A lone tyrosine stands out on the helical, mostly charged and polar surface of this binding site. It belongs to the target, a bacterial coiled coil domain-containing protein, and the binder is a 123-residue nanobody (VHH). All structures and effects on binding here are computed by a model, not measured.

Target sequence: MSEKEAYEKKLQAQLDEWNSEIDKLKAKADKAEADAQLEYYQQIDALREKQEKSNQKLDELKSASDDAWKDLKTGIDSALDSLGRSLESAKSRFK

Starting nanobody: QVKLEESGGGSVQAGGSLRLSCAASGHISDIIDMGWFRQVPGKEREGVARIYPKVGATWYADSVRDRFTISQDNAKNTVYLQMNSLKLEDTAIYYCTLLDLLIRTRSGSGIVWGQGTQVTVSS

The two are predicted to dock like this:
């Protein structure tokens, strides 16, 4: 397995795990008091937007050549860091 | 399969008005929100307005507050964006979106995107 393929698989596994976590947050939002539901849905919106951006960057990685893929790495790591931090913040707030 | 069909884009002079429409069709199960994003080529897309049917609330970006109004019809299959007092900075491609986490569980985020409609504001 190439270094690129190992990185791709790691990113995909992380995104799949976070997708499951976002589904749990939606379930909490559906059960929340009306006063909290709007904020919770708005945070789910933001998480899904960051997830879309991260998926787009993963698609770019998959299409990149072995010579060019490392140029994408900083942007990908940044997008996943942003999504991960937002997810942790939302998890603490939805309680 | 859910589809979004956008209409109402076009060209207008600054200070003018446009009304965008977005009709959703197909199997829709549990809408979190419908709304609009916009994108200037070469820049990241940004949220413009959203409507949340379950809570009966709306949201607007600060840059469009008091100038744009989002609404929906009684069937909740169509949303509208009334854009008043248009400025040059409102020039963008406007995309309708719908978030429904139950539509597709494979590979998807649950966000459905329209094709985009160009809005051009000139002086």
């Amino acid at each position: 397995m190439s270094e690129k393929e190992a990185y791709e698989k790691k990113l995909q596994a992380q995104l799949d795990e976070w997708n499951s976590e976002i589904d749990k947050l939606k379930a909490k939002a559906d059960k929340a008091e009306a006063d909290a539901q709007l904020e919770y849905y708005q945070q789910i919106d933001a998480l899904r937007e960051k997830q879309e951006k991260s998926n787009q960057k993963l698609d770019e990685l998959k299409s990149a050549s072995d010579d060019a893929w490392k140029d994408l790495k900083t942007g990908i790591d940044s997008a996943l860091d942003s999504l991960g931090r937002s997810l942790e913040s939302a998890k603490s707030r939805f309680k | 399969q859910v589809k979004l069909e956008e209409s109402g884009g076009g060209s207008v002079q600054a200070g003018g008005s446009l009304r965008l429409s977005c009709a959703a069709s197909g199997h829709i199960s549990d809408i979190i929100d419908m709304g609009w994003f916009r994108q200037v080529p070469g820049k990241e897309r940004e949220g413009v307005a959203r409507i949340y049917p379950k809570v009966g609330a709306t949201w607007y970006a600060d840059s469009v507050r008091d100038r744009f109004t989002i609404s929906q019809d009684n069937a909740k299959n169509t949303v509208y964006l009334q854009m008043n007092s248009l400025k040059l900075e409102d020039t963008a491609i406007y995309y309708c979106t719908l978030l429904d986490l139950l539509i597709r569980t494979r590979s998807g985020s649950g966000i459905v995107w329209g094709q985009g409609t160009q809005v051009t504001v000139s002086s």

Numbering is sequential along each chain, not by an antibody scheme. In the starting model, the nanobody's CDR2 loop covers that tyrosine, target Y41, along with target L38 and D45. CDR1 lies by target K26, and CDR3 crosses target R48. The starting nanobody is the first running best.

Design 1 is D33→L + Y52→I. Binder D33, in CDR1, sits near the like charge of target D45. Binder Y52, in CDR2, rests against target L38, Y41, Q42 and D45 and hydrogen-bonds to D45. The design ranks far lower than the start. The model cannot place it reliably, so there are no new contacts to read. Losing the broad tyrosine ring is a plausible cause, but the two substitutions are not separated.

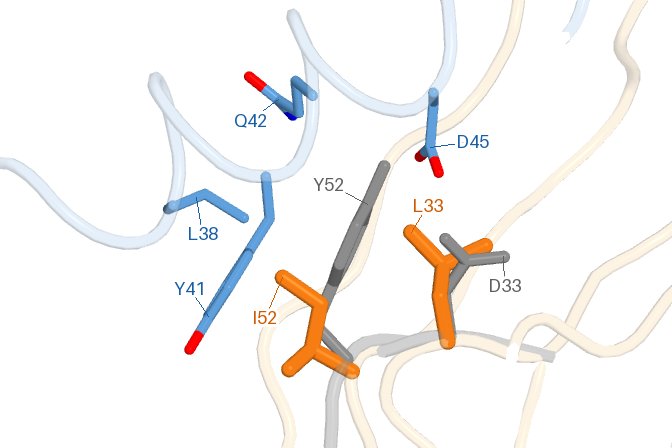
Y52→I + D33→L laid onto the earlier pose, with old side chains in gray, new ones in orange, and target L38, Y41, Q42 and D45 in blue. The close-ups each come from a single predicted structure, whose polar contacts are dashed; the description keeps to bonds found in a majority of the models.

Design 2 makes D30→N + I32→A in CDR1. Binder D30 forms a salt bridge with target K26 while lying near the target's own D30, and binder I32 leans on target K26 and Y41. Predicted binding is much weaker, and no dependable pose emerges. The pair removes both a charge and hydrophobic bulk, and either loss could be responsible.

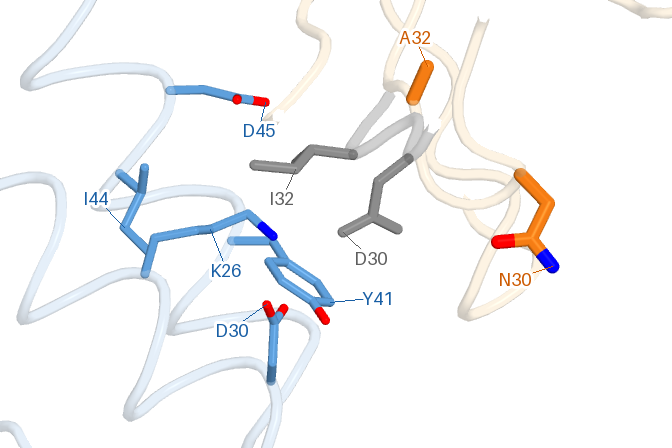
I32→A + D30→N beside target K26, D30, Y41, I44 and D45.

Design 3 is Y52→F alone, which keeps the ring that meets target L38, Y41 and Q42 and removes the hydroxyl available to target D45. It ranks far lower, with no trustworthy placement. Since only the hydroxyl differs, the hydrogen bond to D45 probably helps fix CDR2 on the helix.

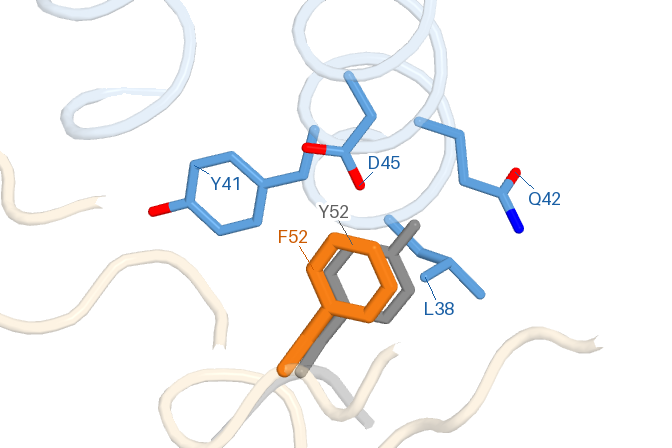
Y52→F with target L38, Y41, Q42 and D45.

Design 4 changes CDR2 with R50→T + K54→Y. Binder R50 forms salt bridges with target D45 and E49. Binder K54 pairs with target D30 and lies against Y41, near the like charge of K26. This design is predicted to bind far more weakly than the start, and its position is uncertain. Stripping two positive charges from an acidic site is a likely reason, though the share of each is unknown.

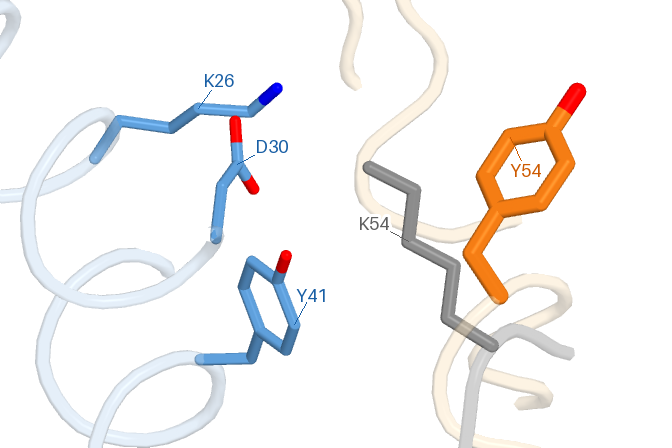
K54→Y with target K26, D30 and Y41.

Design 5 changes CDR3 with L101→G + G108→R. Binder L101 contacts target K26 and R48, while G108 only grazes target N19. The design ranks higher and becomes the running best, so both substitutions carry forward. G101 now just brushes target K26, R108 makes slight contact with target Q51 and N55, and binder R104 comes near the like charge of target R48. These contacts do not explain the gain. A more flexible loop or extra positive charge near an acidic surface might contribute.

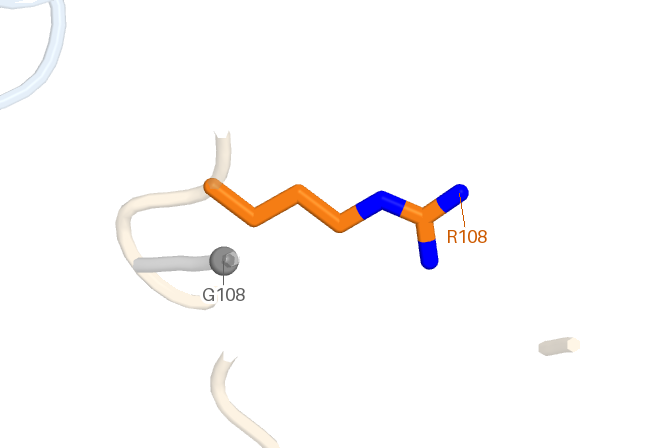
G108→R, with no target residue close enough to be drawn.

Design 6 is D33→N + I111→V. Binder D33 still faces target D45, and I111 in CDR3 lies across target R48 and E49. The result ranks far below the running best. N33 gains a hydrogen bond to target D45, but V111 contacts target E52 instead, binder K54 leaves target Y41, and binder L99 leaves target D45. The shorter valine may loosen the surrounding packing, although neither substitution is tested alone.

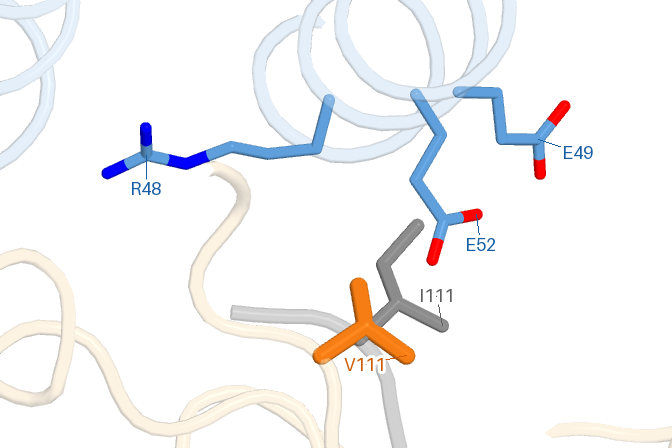
I111→V with target R48, E49 and E52.

Design 7 combines R50→Y + G101→E. Binder R50 bridges target D45 and E49, and G101 has only a glancing contact with target K26. Modelled binding is far weaker, and the complex has no reliable arrangement. As in design 4, R50 is lost alongside another residue, which suggests without proving that its salt bridges matter. The added acid could also be unwelcome.

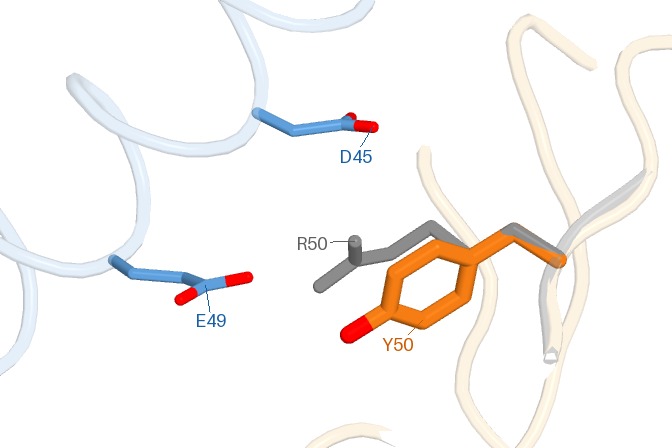
R50→Y laid onto the earlier pose, with target D45 and E49.

Design 8 is A57→K, at a CDR2 position that touches target L38. Its rank is about the same, and design 5 remains the running best. K57 also touches L38, while binder R104 moves away from target R48. The hydrocarbon stem of lysine can probably supply what the alanine methyl does, and its charge finds no partner.

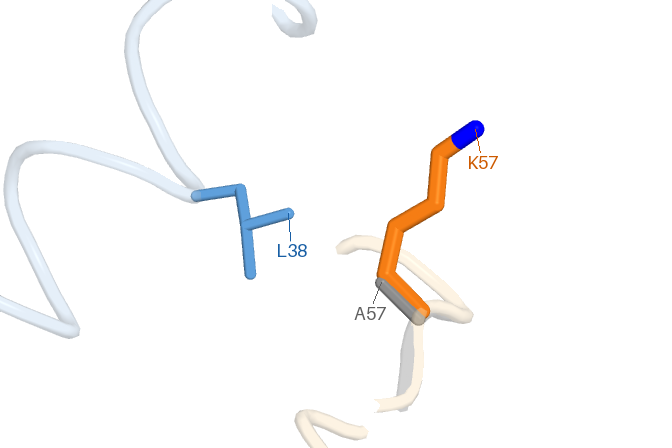
A57→K beside target L38.

Design 9 reverses a CDR3 charge with R104→D. Binder R104 forms a salt bridge with target D23 but also lies against the positive target R48. Predicted binding is essentially unchanged, and the substitution is not kept. D104 makes a backbone hydrogen bond to target N19. Losing an attraction and a repulsion together may roughly cancel, or the position may simply contribute little.

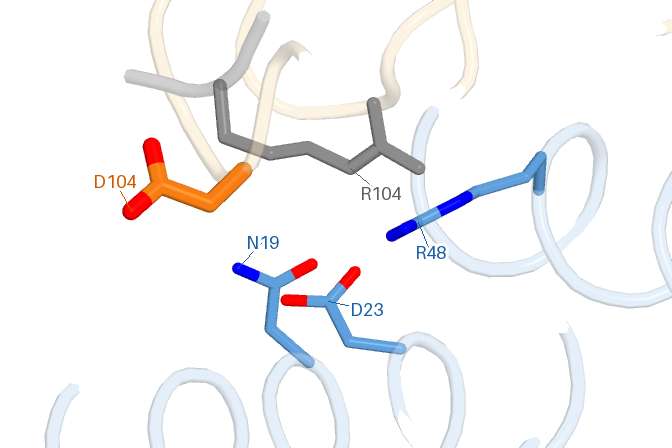
R104→D with target N19, D23 and R48.

Design 10 is L99→R + R104→D. Binder L99, in CDR3, sits against target D45 and R48, and R104 touches target D23 and R48. The pair ranks far lower, and the model finds no convincing pose. Because R104→D is neutral alone, L99→R is the likely cause. It would put a long, positive side chain beside target R48 where a compact hydrophobic one fits.

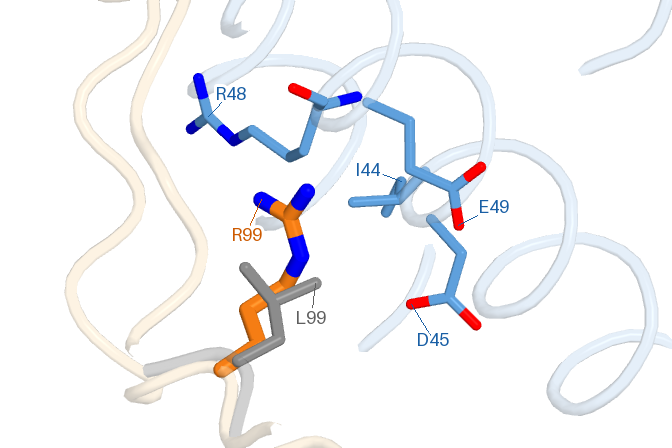
L99→R laid onto the earlier pose, with target I44, D45, R48 and E49.

Design 11 makes Y52→M, replacing the binder tyrosine that spans target L38, Y41, Q42 and D45. It is predicted to bind much more weakly and cannot be placed with confidence. Methionine, like isoleucine and phenylalanine, is hydrophobic but cannot donate a side-chain hydrogen bond to D45. All three results fit a need for the tyrosine hydroxyl.

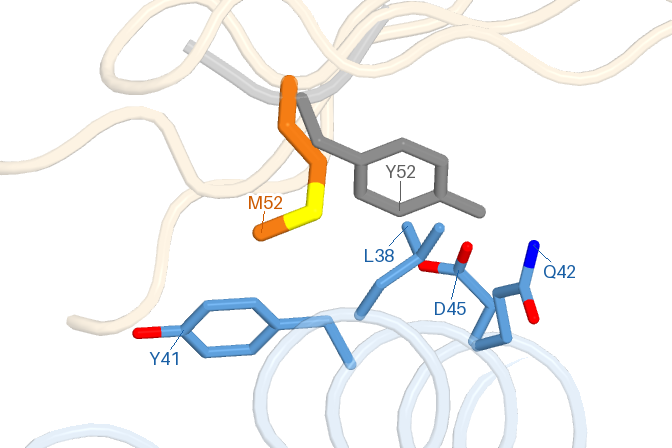
Y52→M laid onto the earlier pose, with target L38, Y41, Q42 and D45.

Design 12 is D33→R, reversing the binder charge that sits next to the negative target D45. It ranks higher and becomes the running best, adding R33 to G101 and R108. R33 lies against target D45 and forms salt bridges with both D45 and E49. Elsewhere, binder I111 gains contact with target E52, and binder S109 loses a backbone hydrogen bond to target R48. Turning a repulsion into an attraction most likely accounts for the gain.

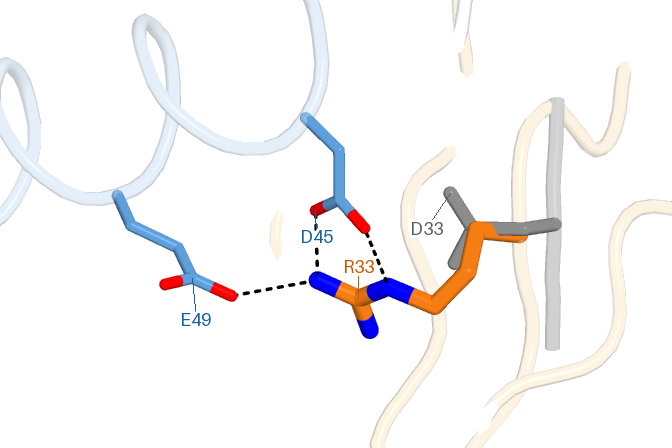
D33→R with target D45 and E49.

Design 13 is I32→P, at the CDR1 residue resting on target K26 and Y41. It ranks far lower than the running best. P32 holds no steady contact, binder D30 loses its salt bridge to target K26, and R33 no longer lies against target D45. New contacts from binder R50 and S109 do not make up the difference. Proline probably both removes packing and distorts the loop, and design 2 is also consistent with a need for isoleucine's bulk.

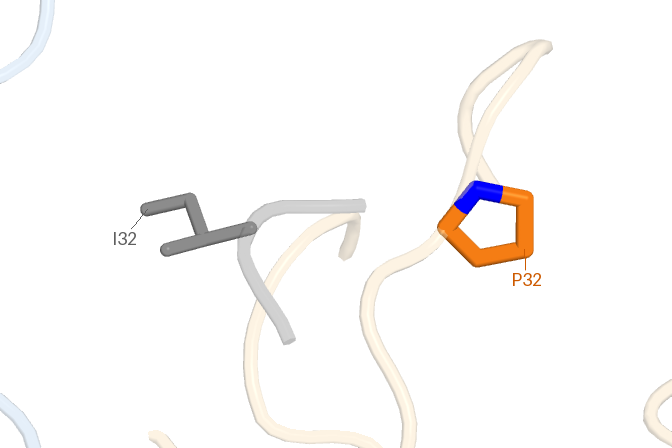
I32→P, with the old binder laid onto the new pose and no target residue near enough to draw.

Design 14 removes two CDR3 charges with R104→P + R106→S. Binder R104 pairs with target D23 near target R48, while R106 has no lasting partner. The rank hardly moves, and design 12 stays the running best. Neither new residue engages the target consistently, which suggests that this stretch of the loop carries little of the interface.

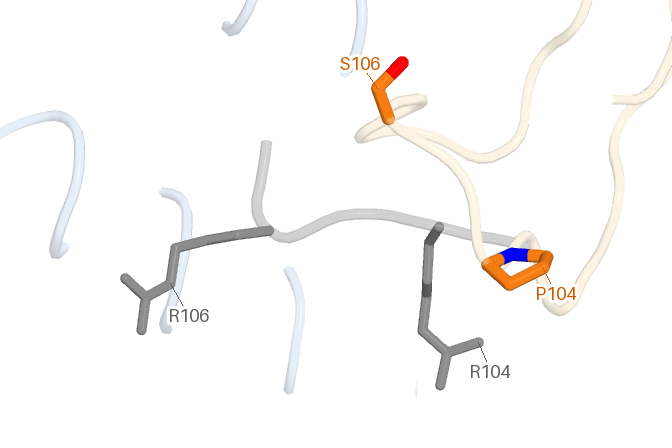
R104→P + R106→S, with the old binder laid onto the new pose and no target residue in drawing range.

Design 15 is L99→N, exchanging the binder leucine against target D45 and R48 for a polar residue of similar size. Predicted binding is weaker. N99 keeps contact with R48 and hydrogen-bonds to D45, and binder S107 gains a hydrogen bond to target Q12. The new bonds apparently do not repay the loss of hydrophobic packing, perhaps because an amide must shed water to make them.

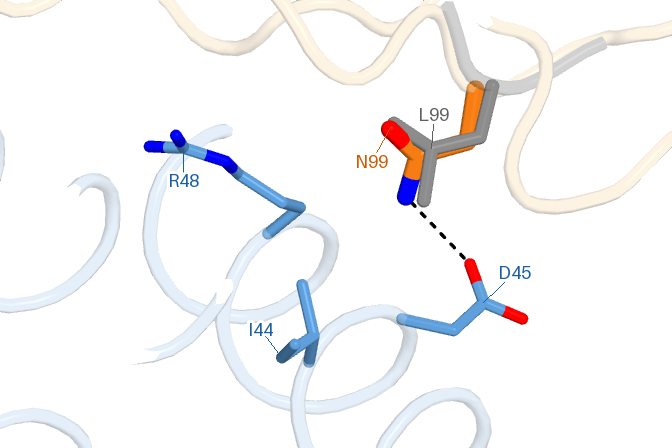
L99→N with target I44, D45 and R48.

Design 16 makes R106→T, at a CDR3 position without a steady target contact. It ranks about level with the running best and is not carried forward. T106 finds no partner either. Together with the serine in design 14, this points to a tolerant position.

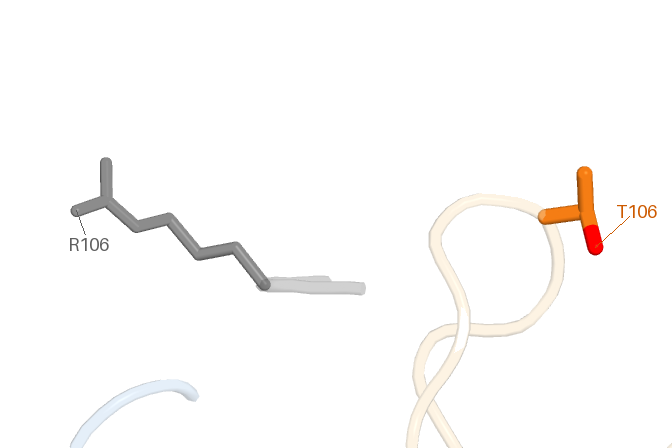
R106→T, with the old binder laid onto the new pose and no target residue close enough to show.

Design 17 is R108→F. In the running best, binder R108 lies along target N55 and forms a salt bridge with target D59. Computed binding stays about the same, so R108 is retained. F108 only skims target Q51 and N55. The salt bridge seems to be worth little, as is common for exposed charge pairs at an interface edge, and this cautions against crediting the arginine for design 5.

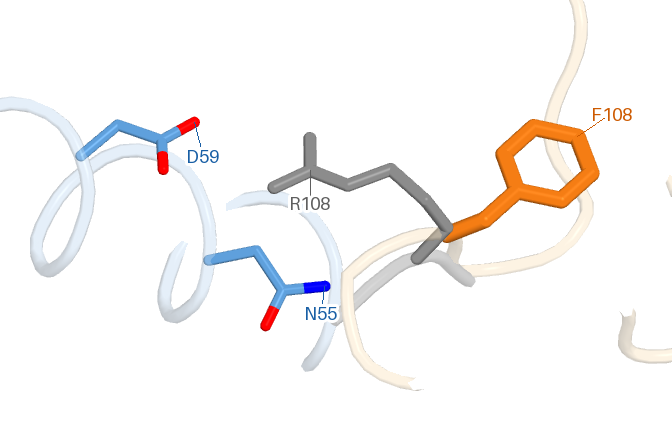
R108→F with target N55 and D59.

Design 18 is R33→E + L99→W. Binder R33 bridges target D45 and E49, and L99 contacts target D45 and R48. The design ranks far lower. E33 restores a like charge beside target D45, W99 reaches target K26, Y41 and I44, and the pose shifts. Binder R50 gains packing against target D45 while Y52 loses it, and binder D30 and I32 give up their salt bridge and packing with target K26. Charge repulsion and an oversized ring could both contribute.

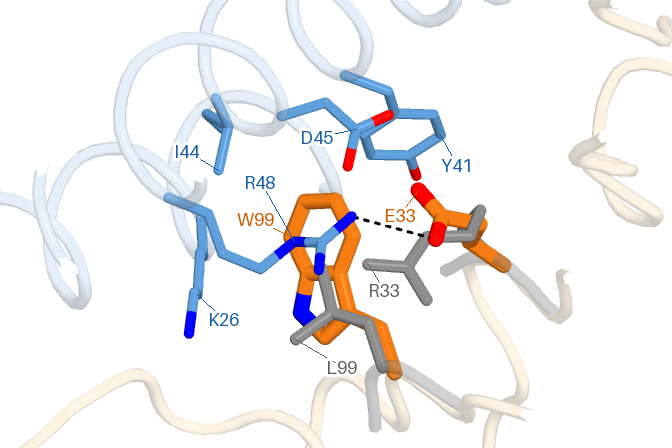
L99→W + R33→E, with the old binder laid onto the new pose, near target K26, Y41, I44, D45 and R48.

The best overall is design 12, which carries D33→R + L101→G + G108→R. It ranks far higher than the start, and its interface is predicted with confidence.

Final nanobody: QVKLEESGGGSVQAGGSLRLSCAASGHISDIIRMGWFRQVPGKEREGVARIYPKVGATWYADSVRDRFTISQDNAKNTVYLQMNSLKLEDTAIYYCTLLDGLIRTRSRSGIVWGQGTQVTVSS

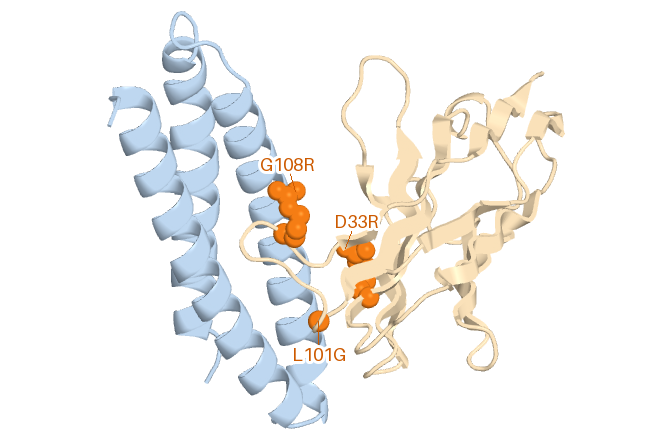
The whole final complex, with the target in pale blue, the binder in pale orange, and the side chains that differ from the start as orange spheres.

The predictions favor a binder that meets the target's acidic D45 and E49 with positive charge and a well-placed hydrogen bond. The clearest evidence is for arginine at binder position 33 and tyrosine at 52, where even phenylalanine falls far short. Binder R50 serves the same acidic pair and K54 pairs with target D30, although both are changed only in double substitutions.

Around these polar contacts, the predictions favor medium-sized aliphatic side chains: binder I32 on target K26 and Y41, binder L99 on target D45 and R48, and, less certainly, binder I111 on target R48, E49 and E52. Even charged target residues offer hydrocarbon stems to pack against. Binder G101 and R108 are favored as a pair, while positions 57, 104, 106 and 108 accept the other residues tried with little predicted effect. The changes to avoid are an acid facing target D45, loss of the hydroxyl at binder 52, proline at 32, and polar, charged or probably very bulky residues at 99.